# Shaping a nanobody against a bacterial YCII-related protein

The target, a bacterial YCII-related domain-containing protein: MRVMVLVKATTESEAESAPPEWTAEMMQAMGRFNDDLREAGILLAAEGLQPSRHGKRVAFDGADRTVIDGPFAQTSELVAGYWLWEVRDMDEAVAWVKRCPNPMPVPSEIEIRPLYERRASD

The starting nanobody: EVQLVESGGGLVQPGGSLRLSCVGSGRIFSNYPMGWYRQAPGQEPEFLARILTDGTTKYADSVKGRFTISRDLAKSTVYLQMDYLKPEDTAVYYCNAEWGFPIASAWGQGTQVTVSS

A model of the two together, with the target as the first chain:
Amino acid sequence: MRVMVLVKATTESEAESAPPEWTAEMMQAMGRFNDDLREAGILLAAEGLQPSRHGKRVAFDGADRTVIDGPFAQTSELVAGYWLWEVRDMDEAVAWVKRCPNPMPVPSEIEIRPLYERRASD
Amino acid sequence: EVQLVESGGGLVQPGGSLRLSCVGSGRIFSNYPMGWYRQAPGQEPEFLARILTDGTTKYADSVKGRFTISRDLAKSTVYLQMDYLKPEDTAVYYCNAEWGFPIASAWGQGTQVTVSS
Repeated sequence: MRVMVLVKATTESEAESAPPEWTAEMMQAMGRFNDDLREAGILLAAEGLQPSRHGKRVAFDGADRTVIDGPFAQTSELVAGYWLWEVRDMDEAVAWVKRCPNPMPVPSEIEIRPLYERRASD
Repeated sequence: EVQLVESGGGLVQPGGSLRLSCVGSGRIFSNYPMGWYRQAPGQEPEFLARILTDGTTKYADSVKGRFTISRDLAKSTVYLQMDYLKPEDTAVYYCNAEWGFPIASAWGQGTQVTVSS
């Protein structure tokens, strides 16, 4: 099954004008974790996202299309980055996330969300 | 902001060697995992090698024993030494930095390597 693994934003990550203050140790730990995912055949895609102040939303209401510039409220609901994984089940995904180094210099959360699955046409 | 520039590509005969260089600029170059990928026309990009900040290296099976990644932190440069080159090594070679979170990739413009008799 495929899952989106969403790194939730923090007040600090939303305020950053440059990459977070990451030590060489933190970067090595994340690099090693990502390599472990690749070796296990789990990692399909991953990207970091800029703070929401660089983002836009397009609001849909009937025929109306309204552009809303960031930043956006409810920081803990925003996404700072993501992976896409191929795992057996949610228990495996949770087990891998527990091995992940904390992606932020402060307490943070990672949300795991299953994709809708489709069978390939024969 | 991270910017990467590859160099050292060219035409080489089978069995020959090339050394690719990737010069980086940016504030925390020494903290980034760095790597090399290649892409032949009409194919998916292929991972070749990665080096972590502590010097730990990893290689794809297809190039293990023939390619060597190294880095010179003082020069902000990563190297790919390619030995015993084969026609199937013909591709555009890209340097990569994995900065940010969980992965934010910076890529160079690429350097062409052609292995032909």

Numbering is sequential along each chain and follows no antibody scheme. The site includes a helical stretch of the target, from Ala24 to Glu39, and neighbouring strands and loops. The binder's CDR1 and CDR2 meet the helical stretch, while its CDR3 also reaches strand residues such as the target's Ala46 and Tyr82.

All structures and outcomes here are computed predictions, not measurements. Each trial is compared with the working design, the best variant so far.

## Trial 1: Tyr32Phe and Trp99Val

The binder's Tyr32, in CDR1, grazes the target's Met27, and its Trp99, in CDR3, rests against the target's Pro19. With both replacements the modelled interface improves, and the variant becomes the working design.

Phe32 and Val99 each brush the target's Met27, which now also meets the binder's Pro33. Smaller, nonpolar side chains may settle better around this methionine, though neither replacement can be credited alone.

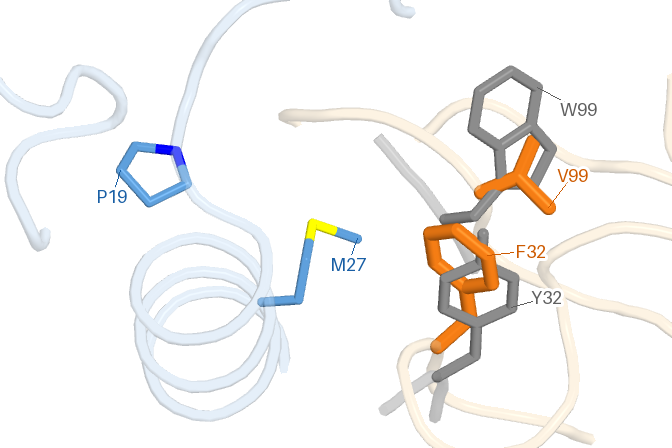
Trp99Val and Tyr32Phe, with old side chains in gray, new ones in orange, and the target's Pro19 and Met27 in blue. Each close-up shows one of several predicted models, with close polar atoms joined by dashes; a bond that most other predictions lack is treated as absent in the text.

## Trial 2: Arg50Lys and Asp54Ser

In CDR2, Arg50 forms a salt bridge with the target's Asp35, close to the like-charged Arg38. The binder's Asp54 hydrogen-bonds to the target's Gln28 and pairs with its Arg32. The variant ranks lower and is dropped.

No reliable binding geometry emerges. Serine cannot form a salt bridge and lysine has less reach than arginine, so either could contribute.

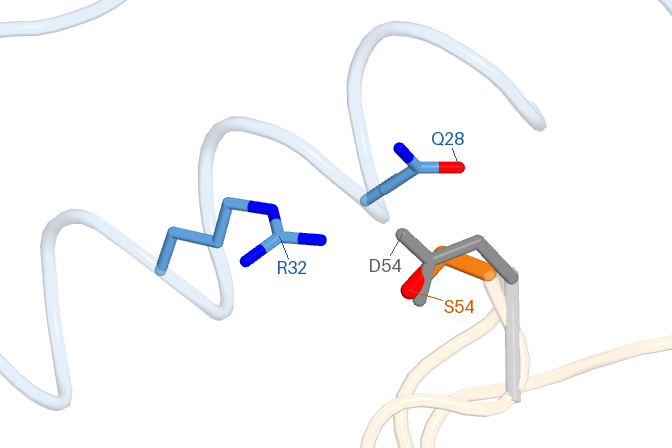
Asp54Ser beside the target's Gln28 and Arg32, with the variant laid onto the earlier pose.

## Trial 3: Glu98Asp and Phe101Glu

Both positions lie in CDR3, where Glu98 pairs with the target's Arg38 and Phe101 nestles against its Val7, Met26 and Pro103. Predicted affinity decreases sharply.

The binder's placement becomes uncertain. Burying a carboxylate among nonpolar residues is probably costly, and the shorter aspartate may fall short of the arginine.

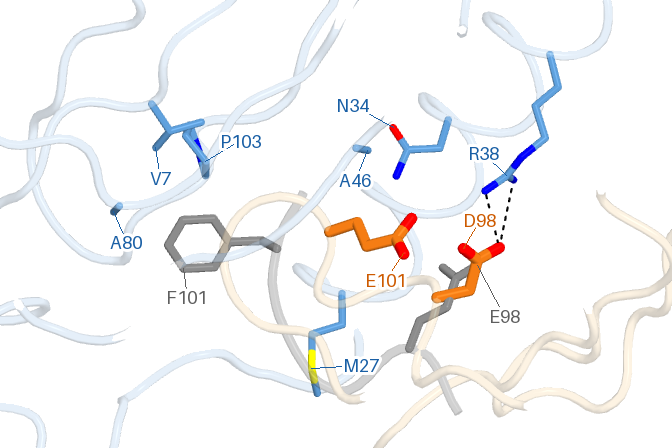
Phe101Glu and Glu98Asp with target residues including Val7, Arg38 and Pro103.

## Trial 4: Asp54Arg and Phe101Trp

The binder's Asp54 offsets the charge of the target's Arg32, while its Phe101 occupies the nonpolar patch around the target's Val7. This pair is predicted to be strongly deleterious.

Without a dependable pose, the cause must be inferred: the new arginine would face another positive charge, and tryptophan may be too bulky for the patch.

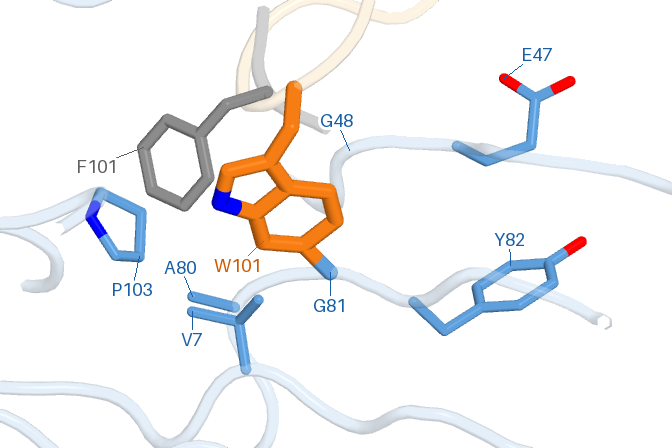
Phe101Trp among target residues including Val7, Ala80, Tyr82 and Pro103.

## Trial 5: Pro33Arg and Thr56Gln

Pro33 of CDR1 lies against the target's Met27, and Thr56 of CDR2 hydrogen-bonds to the target's Arg32. The modelled interface deteriorates.

The new contacts cannot be established. Arginine may crowd the helix, and the longer glutamine may misplace the hydrogen bond.

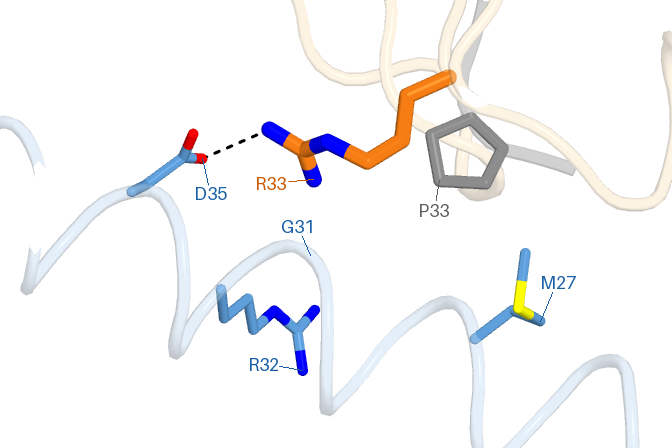
Pro33Arg near the target's Met27, Gly31, Arg32 and Asp35.

## Trial 6: Arg50Lys and Ala104Met

The binder's Arg50 bridges to the target's Asp35, and Ala104 of CDR3 lightly touches the target's Glu47 and Gly48. The variant ranks far lower.

Its docking is unresolved. Methionine may lack room beside the strand, but Arg50Lys is shared with trial 2 and could also be responsible.

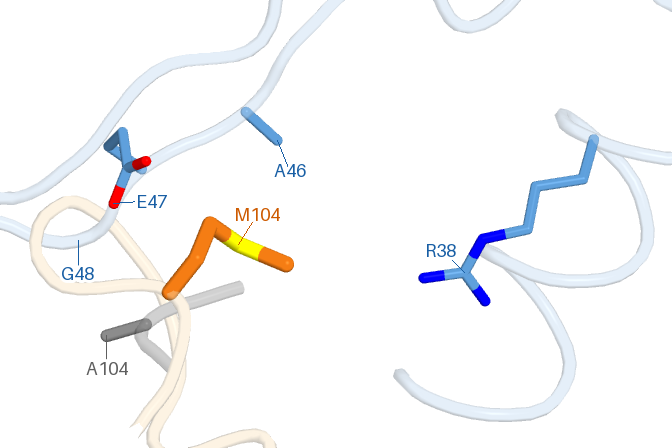
Ala104Met near the target's Arg38, Ala46, Glu47 and Gly48, with the variant laid onto the earlier pose.

## Trial 7: Phe32Leu and Glu98Tyr

The binder's Phe32 skims the target's Met27, and its Glu98 pairs with the target's Arg38. Predicted affinity decreases steeply.

No trustworthy arrangement is found. Tyrosine removes the arginine's charged partner, a plausible cause, although leucine might also disturb CDR1.

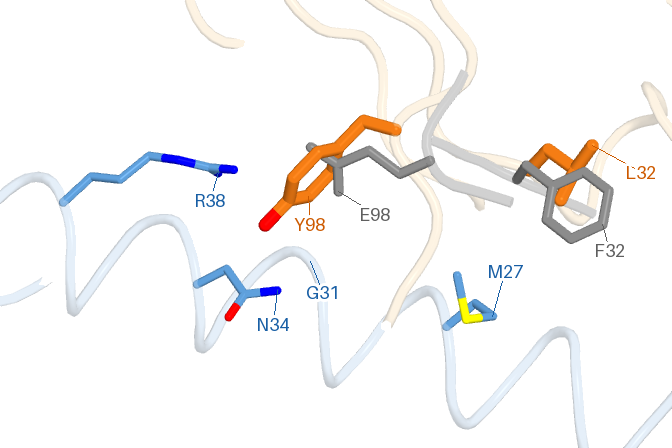
Glu98Tyr and Phe32Leu with the target's Met27, Gly31, Asn34 and Arg38, the variant laid onto the earlier pose.

## Trial 8: Asp54Asn and Ile103Leu

The binder's Asp54 engages the target's Gln28 and Arg32. Ile103, in CDR3, sits against the target's Asn34 and Ala46 and makes a backbone-to-backbone hydrogen bond with its Gly48. Together the replacements are predicted to be deleterious.

The pose is uncertain. Asparagine keeps the shape but loses the charge, while leucine lacks the β-branching that may favor an extended backbone here.

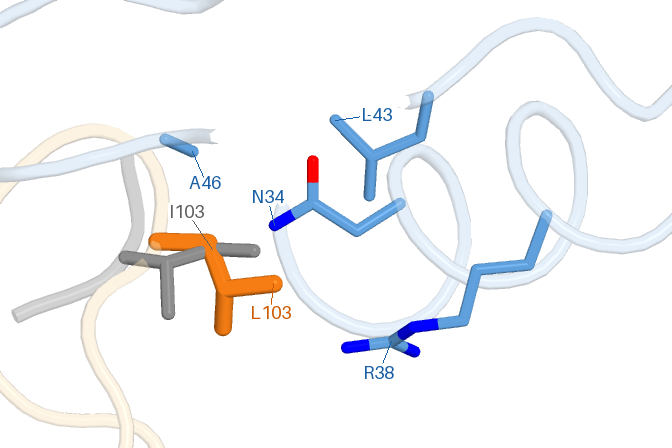
Ile103Leu with the target's Asn34, Arg38, Leu43 and Ala46.

## Trial 9: Gly100Ser and Pro102Ala

In CDR3, Gly100 just reaches the target's Met27. The binder's Pro102 fits against the target's Glu47, Gly81, Tyr82 and Trp83, and its backbone hydrogen-bonds to the target's Asn34. This variant ranks lower.

The complex is poorly defined. Glycine permits unusual backbone angles and proline restricts them, so replacing both may reshape the loop. Alanine also offers less contact surface.

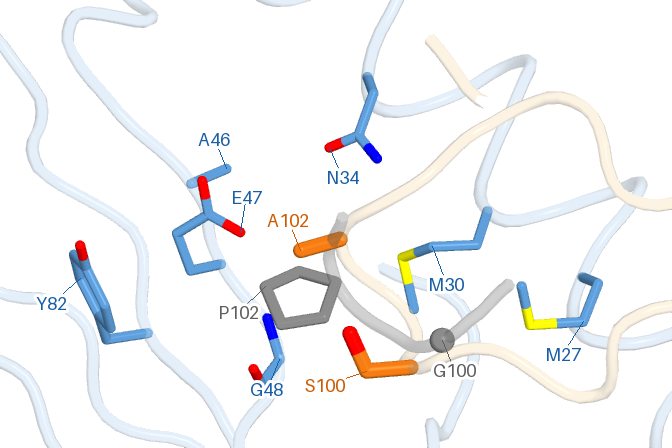
Pro102Ala and Gly100Ser with target residues including Met27, Asn34, Glu47 and Tyr82.

## Trial 10: Phe101His and Pro102Trp

These adjacent CDR3 residues cover the target's surface from Val7 and Met26 to Tyr82 and Trp83. The modelled interface deteriorates severely.

No convincing pose remains. Histidine brings polarity to a nonpolar patch, and tryptophan probably overfills the space that proline occupies.

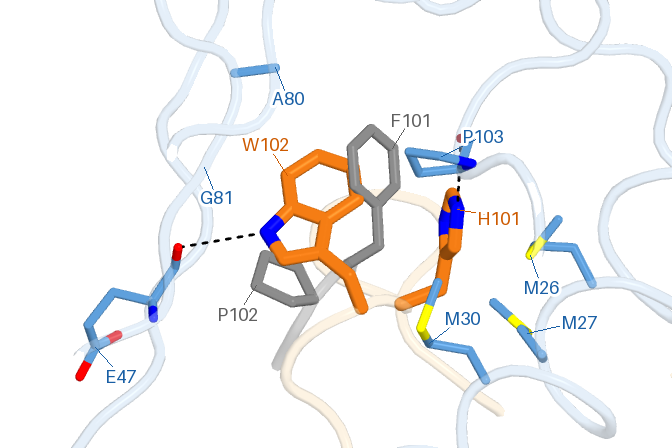
Pro102Trp and Phe101His with target residues including Met26, Glu47, Gly81 and Pro103.

## Trial 11: Thr53Ser

Thr53, in CDR2, makes only glancing contact with the target's Ala24 and Gln28. Predicted affinity increases, and Ser53 enters the working design.

The serine hydrogen-bonds to the target's Gln28. Removing the methyl group may let the hydroxyl orient more freely, and here the gain belongs to a single replacement.

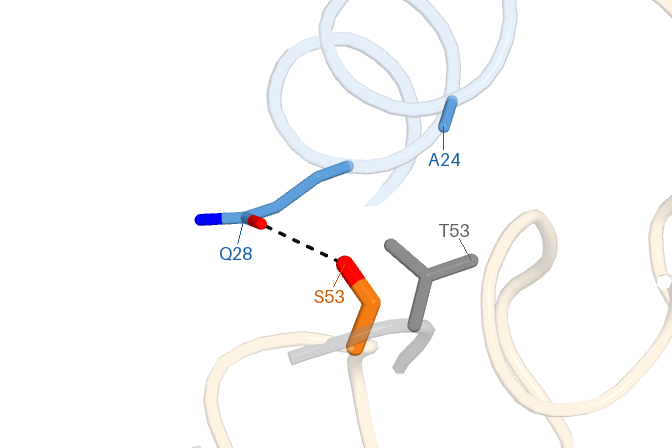
Thr53Ser beside the target's Ala24 and Gln28.

## Trial 12: Leu52Tyr and Asp54Tyr

In CDR2, Leu52 lies over the target's Gly31 and Arg32, while Asp54 touches the target's Gln28 and pairs with that arginine. The variant ranks lower and is set aside.

Tyr52 keeps the leucine's contacts and adds a hydrogen bond to the target's Asp35, and the binder's Ser53 backbone bonds to the target's Gln28. Tyr54, however, finds no lasting partner. The lost salt bridge may outweigh these additions.

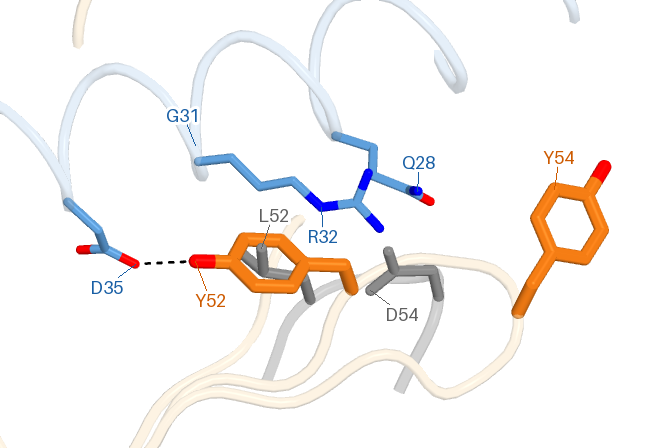
Leu52Tyr and Asp54Tyr with the target's Gln28, Gly31, Arg32 and Asp35.

## Trial 13: Pro33Asn and Ser53Phe

The binder's Pro33 now only brushes the target's Met27 and Gly31, and its Ser53 hydrogen-bonds to the target's Gln28. The pair is predicted to be beneficial, and both replacements are carried forward.

Asn33 rests on the target's Gly31 and hydrogen-bonds to its backbone, while Phe53 covers the target's Gln28 and Arg32. The binder's Ser30 gains a backbone hydrogen bond to that glutamine, and its Lys58 takes over from Arg50 in pairing with the target's Asp35. Glycine leaves the helix backbone accessible, which may suit a short amide better than the arginine of trial 5.

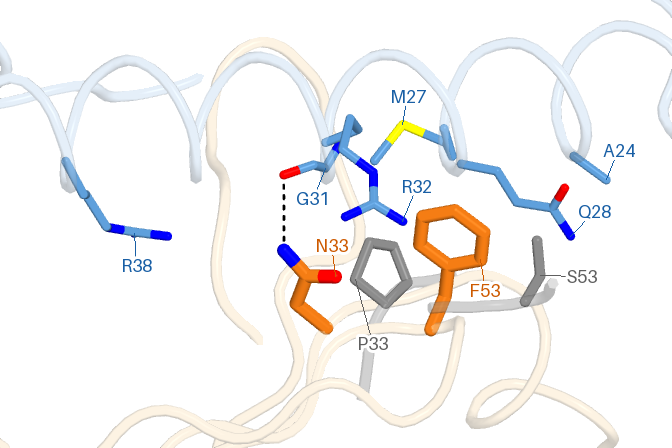
Ser53Phe and Pro33Asn with target residues including Gln28, Gly31 and Arg32.

## Trial 14: Phe53Leu

The binder's Phe53 spans the target's Gln28 and Arg32. With leucine the modelled interface deteriorates, so phenylalanine stays.

Leu53 reaches only the glutamine. The binder's Arg50 regains its salt bridge and other CDR2 contacts form, but Ser30, Asn31 and Phe32 of CDR1 lose their hold on the target's Gln28, Ala24 and Met27, respectively. The cost may lie in this loosening of the neighbouring loop.

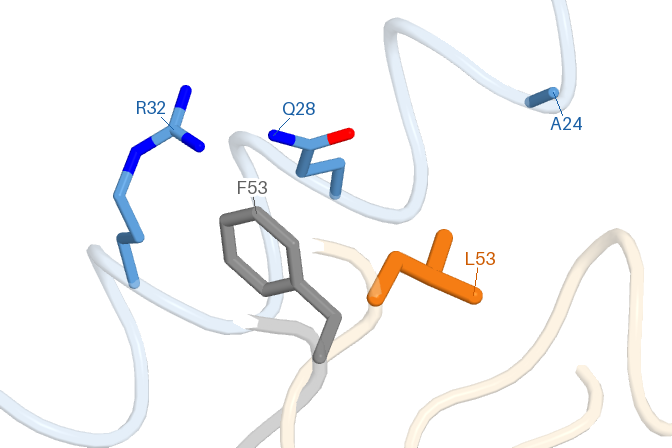
Phe53Leu with the target's Ala24, Gln28 and Arg32.

## Trial 15: Phe29Ile and Phe53Ser

Phe29, in CDR1, has no persistent contact with the target, whereas Phe53 lies across the target's Gln28 and Arg32. The variant ranks higher and becomes the working design.

Ile29 likewise stays clear of the target, and Ser53 only grazes its Gln28. The binder's Ser30 loses its hydrogen bond, and its Phe101 leaves the target's Met30. The contacts do not explain the gain, though isoleucine might alter how CDR1 is supported internally.

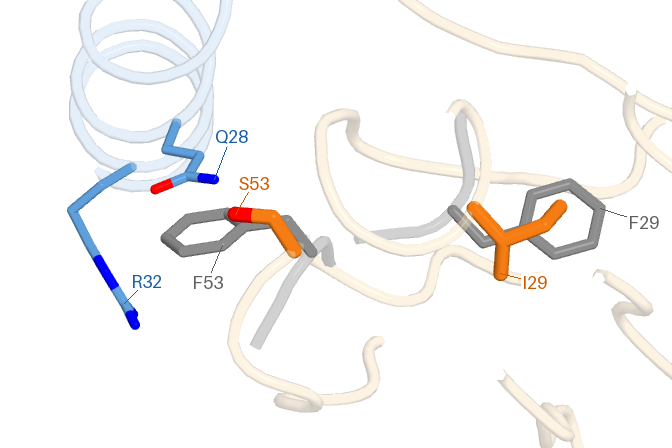
Phe53Ser and Phe29Ile with the target's Gln28 and Arg32.

## Trial 16: Asn31Asp and Lys58Arg

Asn31 of CDR1 touches the target's Ala24, and Lys58 of CDR2 forms salt bridges with the target's Asp35 and Glu39. Predicted affinity decreases substantially.

Arg58 keeps those bridges and adds the target's Asp36, and the binder's Arg50 pairs with the target's Asp35 again. Yet Asp31 merely skims the target's Met27, and the binder's Asn33 loses its grip on the target's Gly31. The extra charge pairs apparently fail to compensate for a displaced CDR1, which either replacement could cause.

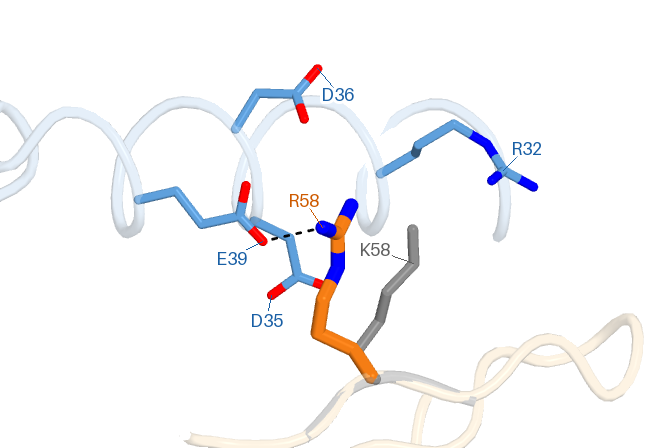
Lys58Arg with the target's Arg32, Asp35, Asp36 and Glu39, the old binder laid onto the new pose.

## Trial 17: Lys58Arg and Glu98Gly

The binder's Lys58 pairs with the target's Asp35 and Glu39, and its Glu98 with the target's Arg38. The combination is predicted to be highly deleterious.

The binder has no well-defined position. Glycine removes a salt bridge and may loosen CDR3, although Lys58Arg, also present in trial 16, could share the blame.

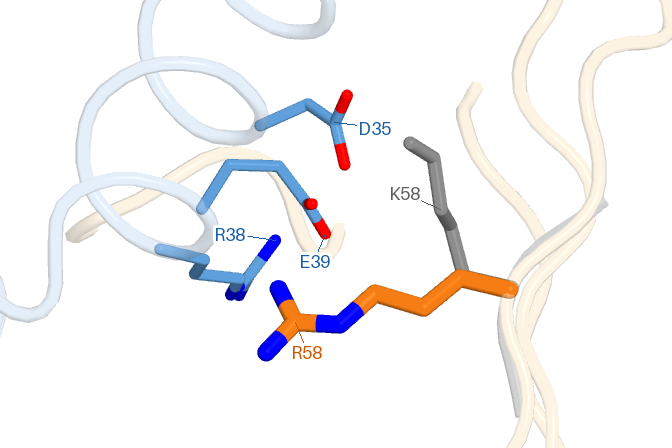
Lys58Arg near the target's Asp35, Arg38 and Glu39, with the variant laid onto the earlier pose.

## Trial 18: Val99Lys and Phe101Ile

In CDR3, Val99 brushes the target's Met27, while Phe101 contacts its Val7, Met26, Ala80, Pro103 and Met104. The modelled interface deteriorates markedly.

The binder shifts, and Lys99 finds no stable partner. Ile101 no longer reaches the target's Ala80 or Met104, and the binder's Phe32 and Asn33 lose their contacts with the helix. Nonpolar character alone may not substitute for the ring's shape, though the lysine could also drive the shift.

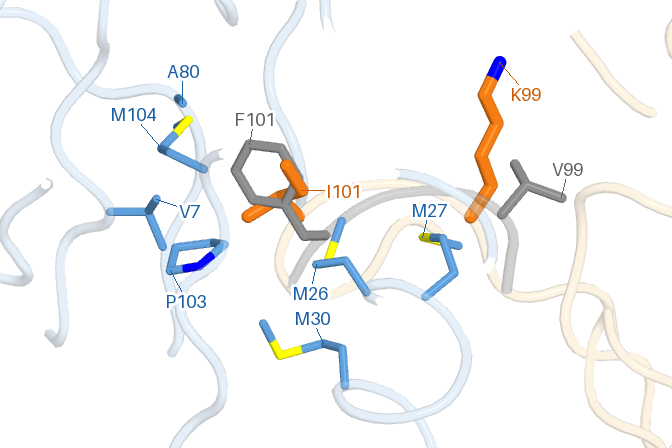
Phe101Ile and Val99Lys with target residues including Val7, Met27, Ala80 and Met104.

## Trial 19: Ser30Lys and Glu98Pro

Ser30 of CDR1 lightly touches the target's Gln28, and Glu98 of CDR3 pairs with the target's Arg38. The variant ranks much lower.

Its pose cannot be assigned reliably. Proline removes the charge and constrains the backbone, a likely cost, while the lysine's part is unknown.

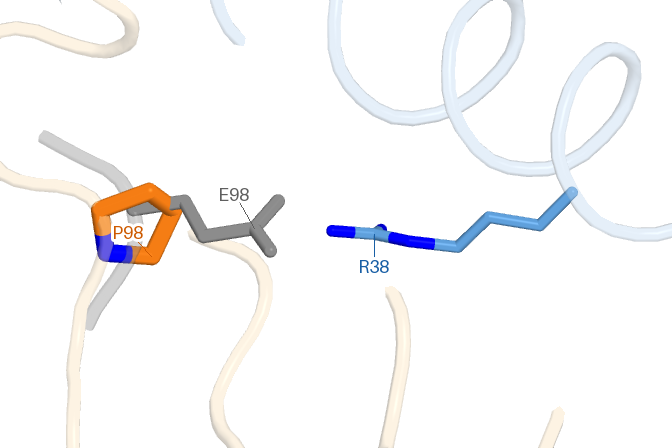
Glu98Pro beside the target's Arg38, with the variant laid onto the earlier pose.

## The resulting design

The best design overall comes from trial 15 and carries Phe29Ile, Tyr32Phe, Pro33Asn, Thr53Ser and Trp99Val. It ranks far higher than the start, and its interface is predicted with confidence.

Its sequence: EVQLVESGGGLVQPGGSLRLSCVGSGRIISNFNMGWYRQAPGQEPEFLARILSDGTTKYADSVKGRFTISRDLAKSTVYLQMDYLKPEDTAVYYCNAEVGFPIASAWGQGTQVTVSS

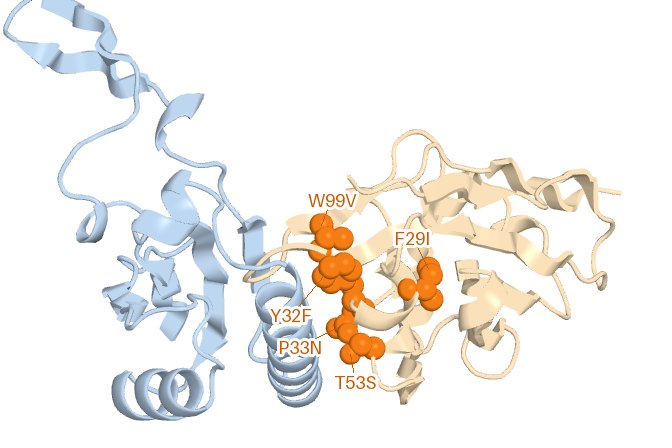
The final complex, with the target in pale blue, the binder in pale orange, and side chains that differ from the start as orange spheres.

## What the target asks of a binder

The predictions favor a closely fitted, nonpolar CDR3 tip. The binder's Phe101 fills the patch around the target's Val7 and Met26, its Pro102 meets the target's Tyr82 and Trp83, and its Ile103 bonds to the backbone of the target's Gly48.

Along the helix they favor complementary charges: the binder's Asp54 opposite the target's Arg32, its Glu98 opposite Arg38, and its Lys58 opposite Asp35 and Glu39. They also favor keeping CDR1 seated, with Asn31, Phe32 and Asn33 against the target's Ala24, Met27 and Gly31, respectively. Binder position 53 is more permissive: serine outranks threonine and phenylalanine outranks leucine, so size alone is no guide.

The predictions argue against changing the size or polarity of the CDR3 tip, removing either acidic partner, or exchanging lysine and arginine at binder positions 50 and 58. These cautions rest on paired replacements, so individual effects remain uncertain. Added salt bridges or hydrogen bonds are not expected to help if they come at the expense of established contacts.